The target was a LuxR-family transcriptional regulator from Olsenella.

Target sequence: MAGQSVLEGEVLERATTLGGSVVTGDESALAPLSQREREVVRLVSEGLDNSQIAARLFLSEGTVRNHISAILAKLALRNRTQIAVFYYKRCQ

Starting nanobody, numbered sequentially along the chain: EVQLVESGGGQVETGGSLRLSCQASGSISSLEQVAWFRQRPGKEREFVATIRISSGSTTYGSSVKGRFTISRDNAKSTVYLQMNSLKPEDTAVYYCYADSEDENSWGQGTQVTVSS

Predicted starting complex, target first:
């Protein structure tokens, strides 16, 4: 009689830490990133340059560079290529 | 574009404490998150802490977890970094950073020096 919610499964998935038993690998590695930073990570991983990302997100290139700088520091990565590698190894 | 002004830096002995402030132009309730970063001499800028403004949820860099606390005061449009148990390796320029859907900004930085 007790209804089981599909939302409990999805919440559990999102609550897992890296290496947890329910880890899908998609969003937990990006926990320190803002929503915009996550969008930038995805577009960097698709191979877009800063001009293309700025156009896609309706941002200035300066804003995109600031996001990338914050992303690199938050994820302890040294360059743009490592963002893409991180994304595919940890979030795919 | 949001303007950020850091304050509270200075010199302190090992084991001491400091509190940094980051005051934003306008209300911080419109921001998604505010964060602290630092740049140690000769090193790349590194993540210290972030707080999501809507939820108050916090995340810390591993080198400061348990010693530093980020908090916010929406009424004062200010985010704080309480730094306890300071070590010489905490010596750095500390930068405030904020973003929202449409814009982001870095502060000018404030120097923290931890003497042995």
């Amino acid at each position: 009689m007790a209804g089981q919610s599909v939302l409990e499964g999805e919440v559990l998935e999102r609550a897992t830490t890296l290496g947890g038993s329910v880890v899908t690998g998609d969003e937990s590695a990006l926990a320190p990133l803002s929503q915009r930073e996550r969008e930038v990570v995805r577009l960097v991983s698709e191979g877009l340059d800063n001009s293309q990302i700025a156009a896609r997100l309706f941002l200035s290139e300066g804003t995109v560079r600031n996001h990338i700088s914050a992303i690199l520091a938050k994820l302890a990565l040294r360059n743009r290529t490592q963002i893409a590698v991180f994304y595919y190894k940890r979030c795919q | 574009e949001v303007q950020l002004v850091e304050s509270g830096g200075g010199q302190v002995e090992t084991g001491g404490s400091l509190r940094l402030s980051c005051q934003a132009s306008g209300s911080i309730s419109s921001l998604e998150q505010v964060a602290w970063f630092r740049q140690r001499p000769g090193k790349e800028r590194e993540f210290v802490a972030t707080i999501r403004i809507s939820s108050g949820s916090t995340t810390y860099g591993s080198s400061v977890k348990g010693r530093f606390t980020i908090s916010r005061d929406n009424a004062k449009s200010t985010v704080y970094l309480q730094m306890n148990s300071l070590k010489p390796e905490d010596t750095a320029v500390y930068y405030c950073y904020a973003d929202s859907e449409d814009e982001n900004s870095w502060g000018q930085g404030t120097q923290v020096t931890v003497s042995s």

All structures and binding changes were computed rather than measured, and reflect how a structure prediction model rated each variant's interface.

In round 1, the Q33N and Y97H variant was compared with the starting design, and its predicted binding was judged far worse. The binder's Gln33, in CDR1, had rested against target Ser34 and hydrogen-bonded to Lys74. Its Tyr97, in CDR3, had hydrogen-bonded to target His67 and lain against Ala70. Both replacements were polar but shorter, so they may have failed to reach those partners. The variant could not be placed reliably on the target, and the starting design remained the running best.

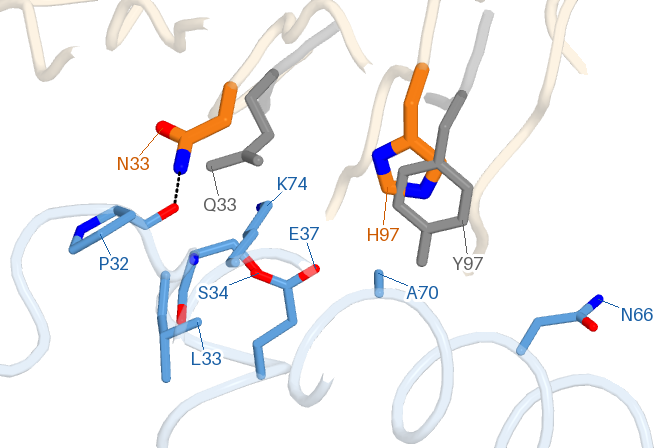
Q33N and Y97H near target Ser34, Ala70 and Lys74, with old side chains in gray, new ones in orange and target residues in blue. Dashes in these pictures mark polar contacts in a single prediction; the text follows the consensus of the predictions, so the two can differ.

Predicted affinity for the E32L and D102H variant of round 2 went down sharply. The binder's Glu32, in CDR1, had lain against target Ser34 and Gln35 and hydrogen-bonded to the Gln35 backbone, whereas its Asp102, in CDR3, only grazed target Leu59 and Thr63. A leucine side chain cannot form that hydrogen bond, which made position 32 the likelier cause. However, the substitutions were not separated, and no dependable model of their contacts emerged.

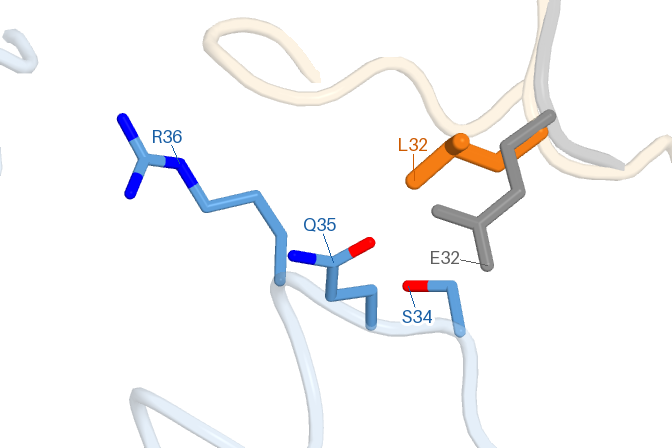
E32L laid onto the earlier pose, beside target Ser34, Gln35 and Arg36.

Carrying Q33L and D99K in round 3, the nanobody was predicted to be a far weaker binder than the running best. Its Asp99, in CDR3, had hydrogen-bonded to target Ser34 and packed against His67, while lying close to the like charge of Glu37. Lysine might in principle have turned that repulsion into attraction, but no credible complex was found. Its long side chain may have suited the space poorly, and leucine at binder position 33 could not have kept the bond to target Lys74.

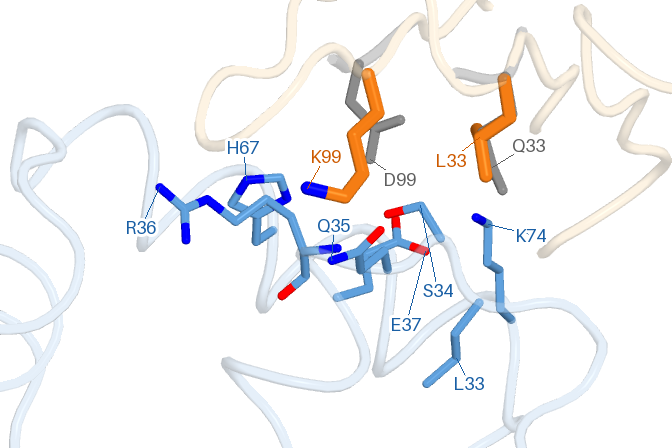
Q33L and D99K superimposed on the earlier pose, with target Ser34, Glu37, His67 and Lys74.

With T59V and N104H in round 4, the computed affinity fell steeply, and the binding geometry became uncertain. The binder's Thr59, in CDR2, had rested on target Pro32, a contact that the similarly sized valine could plausibly keep. Its Asn104, in CDR3, had nestled among target Thr63, Asn66 and His67, hydrogen-bonding to the Thr63 backbone and to both of the others. A small amide can donate and accept hydrogen bonds in a tight space, and a histidine ring may have been unable to match that arrangement.

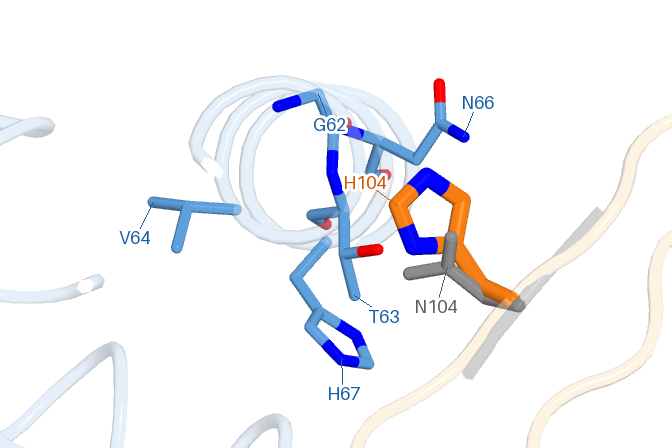
N104H laid onto the earlier pose, among target Thr63, Asn66 and His67.

In round 5, the R52G and D99V variant was set against the running best, and its modelled binding was judged much poorer. The binder's Arg52, in CDR2, had hydrogen-bonded to the backbone of target Ala31 and Leu33, close to the like charge of Arg38. Glycine removed that side chain entirely, while valine removed the carboxylate with which binder Asp99 had engaged target Ser34. Either loss could have mattered, and there was no trustworthy pose to distinguish them.

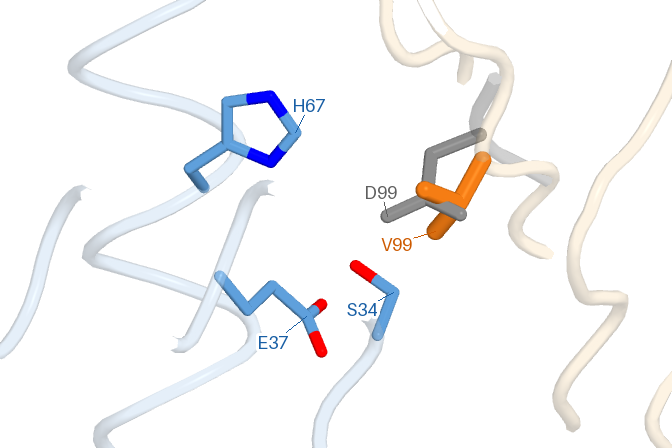
D99V overlaid on the earlier pose, with target Ser34, Glu37 and His67.

Predicted affinity for the Y97S and E103T variant of round 6 dropped far below that of the running best. The binder's Glu103, in CDR3, had merely brushed target Thr63, but its Tyr97 had engaged both His67 and Ala70 on the target. Serine retains a hydroxyl without the ring that holds it out and supplies a packing surface. That loss seemed the more probable explanation, although the new contacts could not be established.

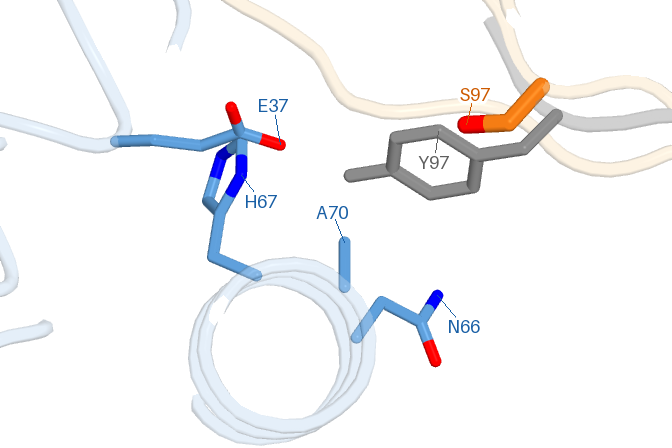
Y97S with target Glu37, Asn66, His67 and Ala70.

Carrying Q33S and S100D in round 7, the nanobody was expected to bind about as well as the running best. Its Ser33 only skimmed target Ser34 and lacked the hydrogen bond to Lys74, and its Asp99 no longer packed against target His67. Binder position 100 made only slight contact with target Arg36, before and after. The Gln33 bond to Lys74 therefore appeared dispensable here, unless Asp100 compensated in a way the contacts did not show. Neither substitution was kept.

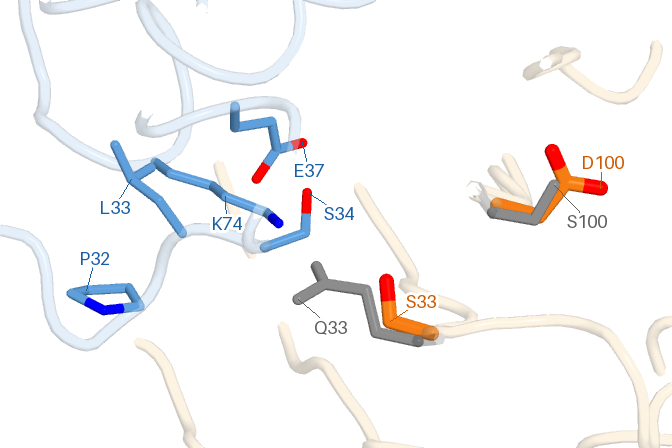
Q33S and S100D, with target Ser34, Glu37 and Lys74 among the residues drawn.

With T59I and D99P in round 8, predicted affinity fell heavily, leaving no well-defined complex. Isoleucine added bulk where binder Thr59 had met target Pro32. Proline removed the side chain that had bonded to target Ser34, and it would also have constrained the CDR3 backbone. The result fitted a need for aspartate at position 99, though once again a second substitution was present.

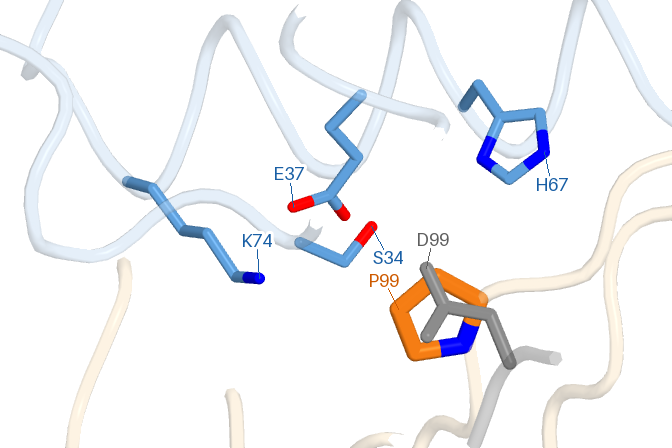
D99P laid onto the earlier pose, near target Ser34, Glu37, His67 and Lys74.

In round 9, the Y97S and N104Q variant was assessed against the running best, and its computed binding was judged far weaker. Both original binder residues had hydrogen-bonded to target His67. Glutamine keeps the amide of asparagine but carries it one methylene farther out, which could disturb closely spaced bonds. The variant had no reliable placement, and because Y97S had already appeared in a large loss, the cost of glutamine itself remained unknown.

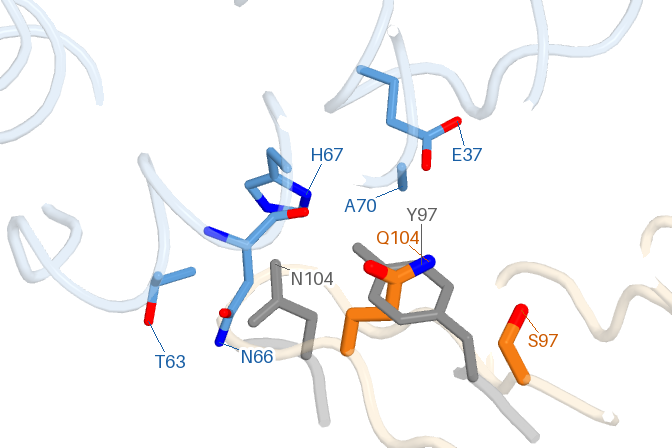
N104Q and Y97S around target Thr63, Asn66, His67 and Ala70.

Predicted affinity for the Q33I and Y97F variant of round 10 went down by a wide margin. Phenylalanine preserved the ring that had lain against target Ala70 but lacked the hydroxyl for bonding to His67. Isoleucine put a branched, nonpolar group where glutamine had met target Ser34 and Lys74. The tyrosine hydroxyl may have been important, or isoleucine may have been less acceptable than serine at position 33. The model was too uncertain to decide.

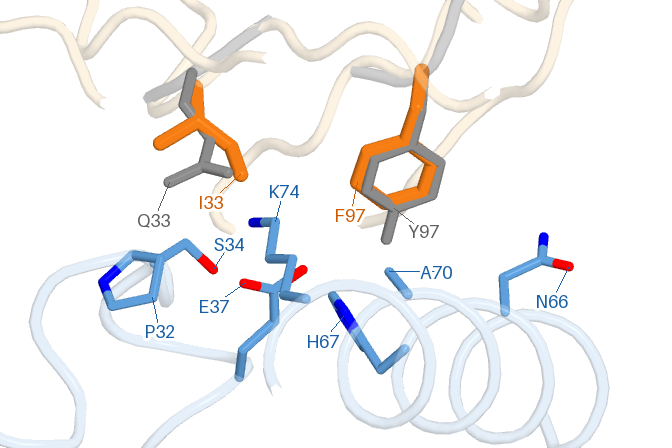
Q33I and Y97F superimposed on the earlier pose, with target Ser34, His67, Ala70 and Lys74.

Carrying R52F and E101Q in round 11, the nanobody was predicted to be a stronger binder than the running best. Its Phe52 gave up the arginine's hydrogen bonds to the target backbone and instead packed against Leu33 and Ser34, with no positive charge left to face target Arg38. Its Gln101, in CDR3, kept the main-chain hydrogen bond that glutamate had made to target Arg36. Elsewhere, binder Gln33 gained a hydrogen bond to target Glu37.

Aromatic packing and relief of repulsion plausibly outweighed the lost bonds, although removal of the charge at position 101 may also have contributed. Both substitutions were carried forward in the new running best.

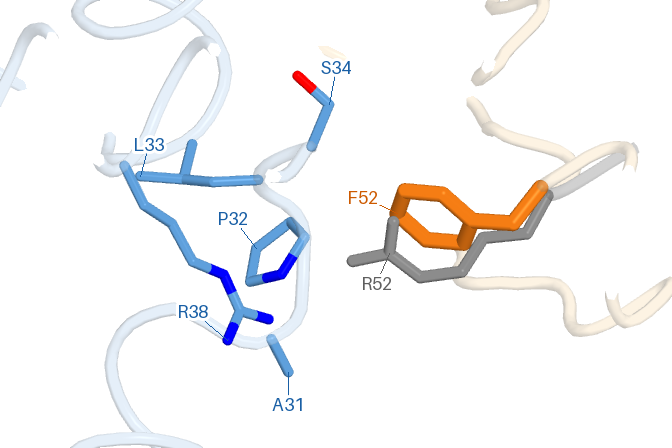
R52F beside target Ala31, Pro32, Leu33, Ser34 and Arg38.

With D102S and E103Y added in round 12, the modelled affinity rose. The binder's Asp102 had lightly touched target Leu59, and Ser102 lightly touched both Leu59 and Thr63. Its Tyr103, like the glutamate before it, only grazed target Thr63. These marginal contacts did not explain the gain, though removing two adjacent negative charges may have favored the bound shape of CDR3. The pair was kept, and this variant became the running best.

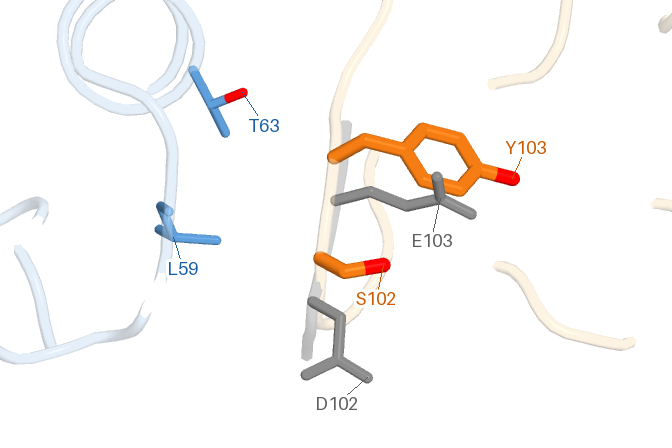
D102S and E103Y near target Leu59 and Thr63.

In round 13, the F52V and Q101V variant was compared with that design, and its predicted binding was judged far worse. In the running best, Phe52 had stretched across target Pro32, Leu33 and Ser34, a surface that valine was probably too small to cover. Binder Gln101 had bonded to target Arg36 through its backbone, which valine could also do, although a branched side chain might have shifted the loop. Without a secure pose, neither explanation could be excluded.

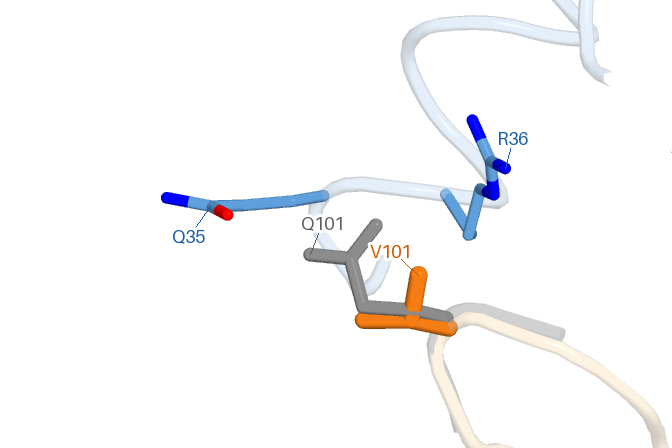
Q101V overlaid on the earlier pose, beside target Gln35 and Arg36.

Predicted affinity for the E32D and Q33D variant of round 14 declined steeply. The shorter Asp32 made only glancing contact with target Ser34, Gln35 and Arg36, losing the glutamate's packing and its bond to the Gln35 backbone. Binder Asp33 formed a salt bridge with target Lys74, but also set a negative charge beside Glu37, where neutral glutamine had hydrogen-bonded to both.

The disturbance extended across the interface. Binder Tyr97 switched its hydrogen bond from target His67 to Glu37, while binder Phe52 and Asp99 lost their packing on target Ser34 and His67, respectively. The new salt bridge apparently could not repay these costs, and the pair was discarded.

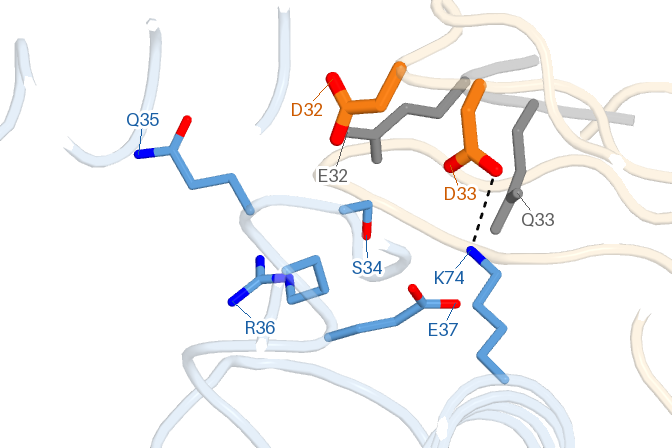
Q33D and E32D with target Ser34, Gln35, Arg36, Glu37 and Lys74.

Carrying D99L and Q101E in round 15, the nanobody was expected to bind far more weakly than the running best, and it could not be positioned with confidence. Q101E restored the starting residue, which had made the same backbone bond to target Arg36. Suspicion therefore fell mainly on leucine, which could not reproduce the hydrogen bond from binder Asp99 to target Ser34, although the restored charge may have added to the loss.

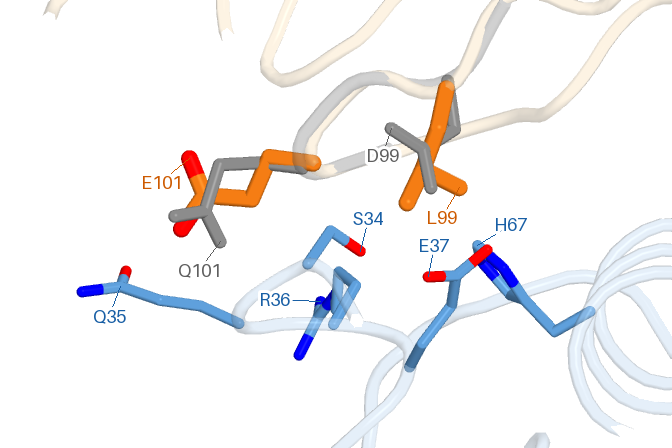
D99L and Q101E laid onto the earlier pose, with target Ser34, Arg36, Glu37 and His67.

With T59V and Y97R in round 16, the computed affinity fell greatly. Valine removed the hydroxyl from the binder residue resting on target Pro32. Arginine put a flexible, charged chain in place of the rigid ring that had reached target His67 and Ala70. No convincing complex resulted, and since each position had been altered in earlier losses, the blame could not be divided. The running best was unchanged.

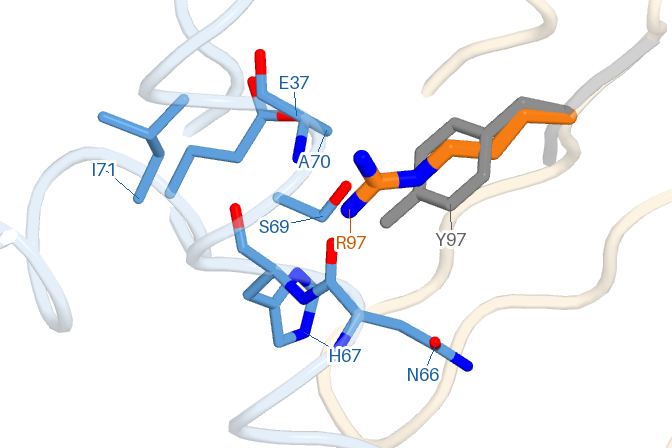
Y97R superimposed on the earlier pose, near target Glu37, Asn66, His67 and Ala70.

The best design overall was that of round 12, carrying R52F, E101Q, D102S and E103Y. It was predicted to bind far better than the starting nanobody, and its interface was modelled with confidence.

Final sequence: EVQLVESGGGQVETGGSLRLSCQASGSISSLEQVAWFRQRPGKEREFVATIFISSGSTTYGSSVKGRFTISRDNAKSTVYLQMNSLKPEDTAVYYCYADSQSYNSWGQGTQVTVSS

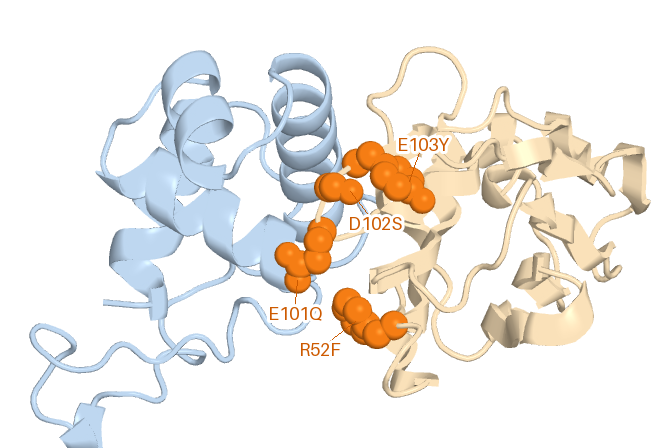
The whole final complex, with the target in pale blue, the binder in pale orange and the side chains that differ from the start as orange spheres.

The predictions favored a binder that combined aromatic packing with polar side chains of well-matched length. Along the target's stretch from Pro32 to Gln35, they favored a large neutral ring at binder position 52, with Thr59 against target Pro32 and Glu32 long enough to reach the Gln35 backbone. Neutral Gln33 suited the space between the opposite charges of target Glu37 and Lys74, although serine was tolerated in one pairing. Against the target helix from Thr63 to Lys74, the binder's framework supplied Phe37 on Ala70, Ala73 and Lys74, Phe47 on Lys74, and Trp106 on Asn66. None of these framework residues was varied.

In CDR3, the predictions favored keeping the ring and hydroxyl of Tyr97, the short carboxylate of Asp99 and the compact amide of Asn104, all gathered around target His67. Every variant that altered one of them fared far worse, though always alongside a second substitution. The changes to avoid were thus replacing these residues, putting a small side chain at position 52, and shortening Glu32 while making position 33 acidic. The predicted gains came with phenylalanine at 52 and with neutral Gln101, Ser102 and Tyr103 in place of an acidic run at the edge of the interface.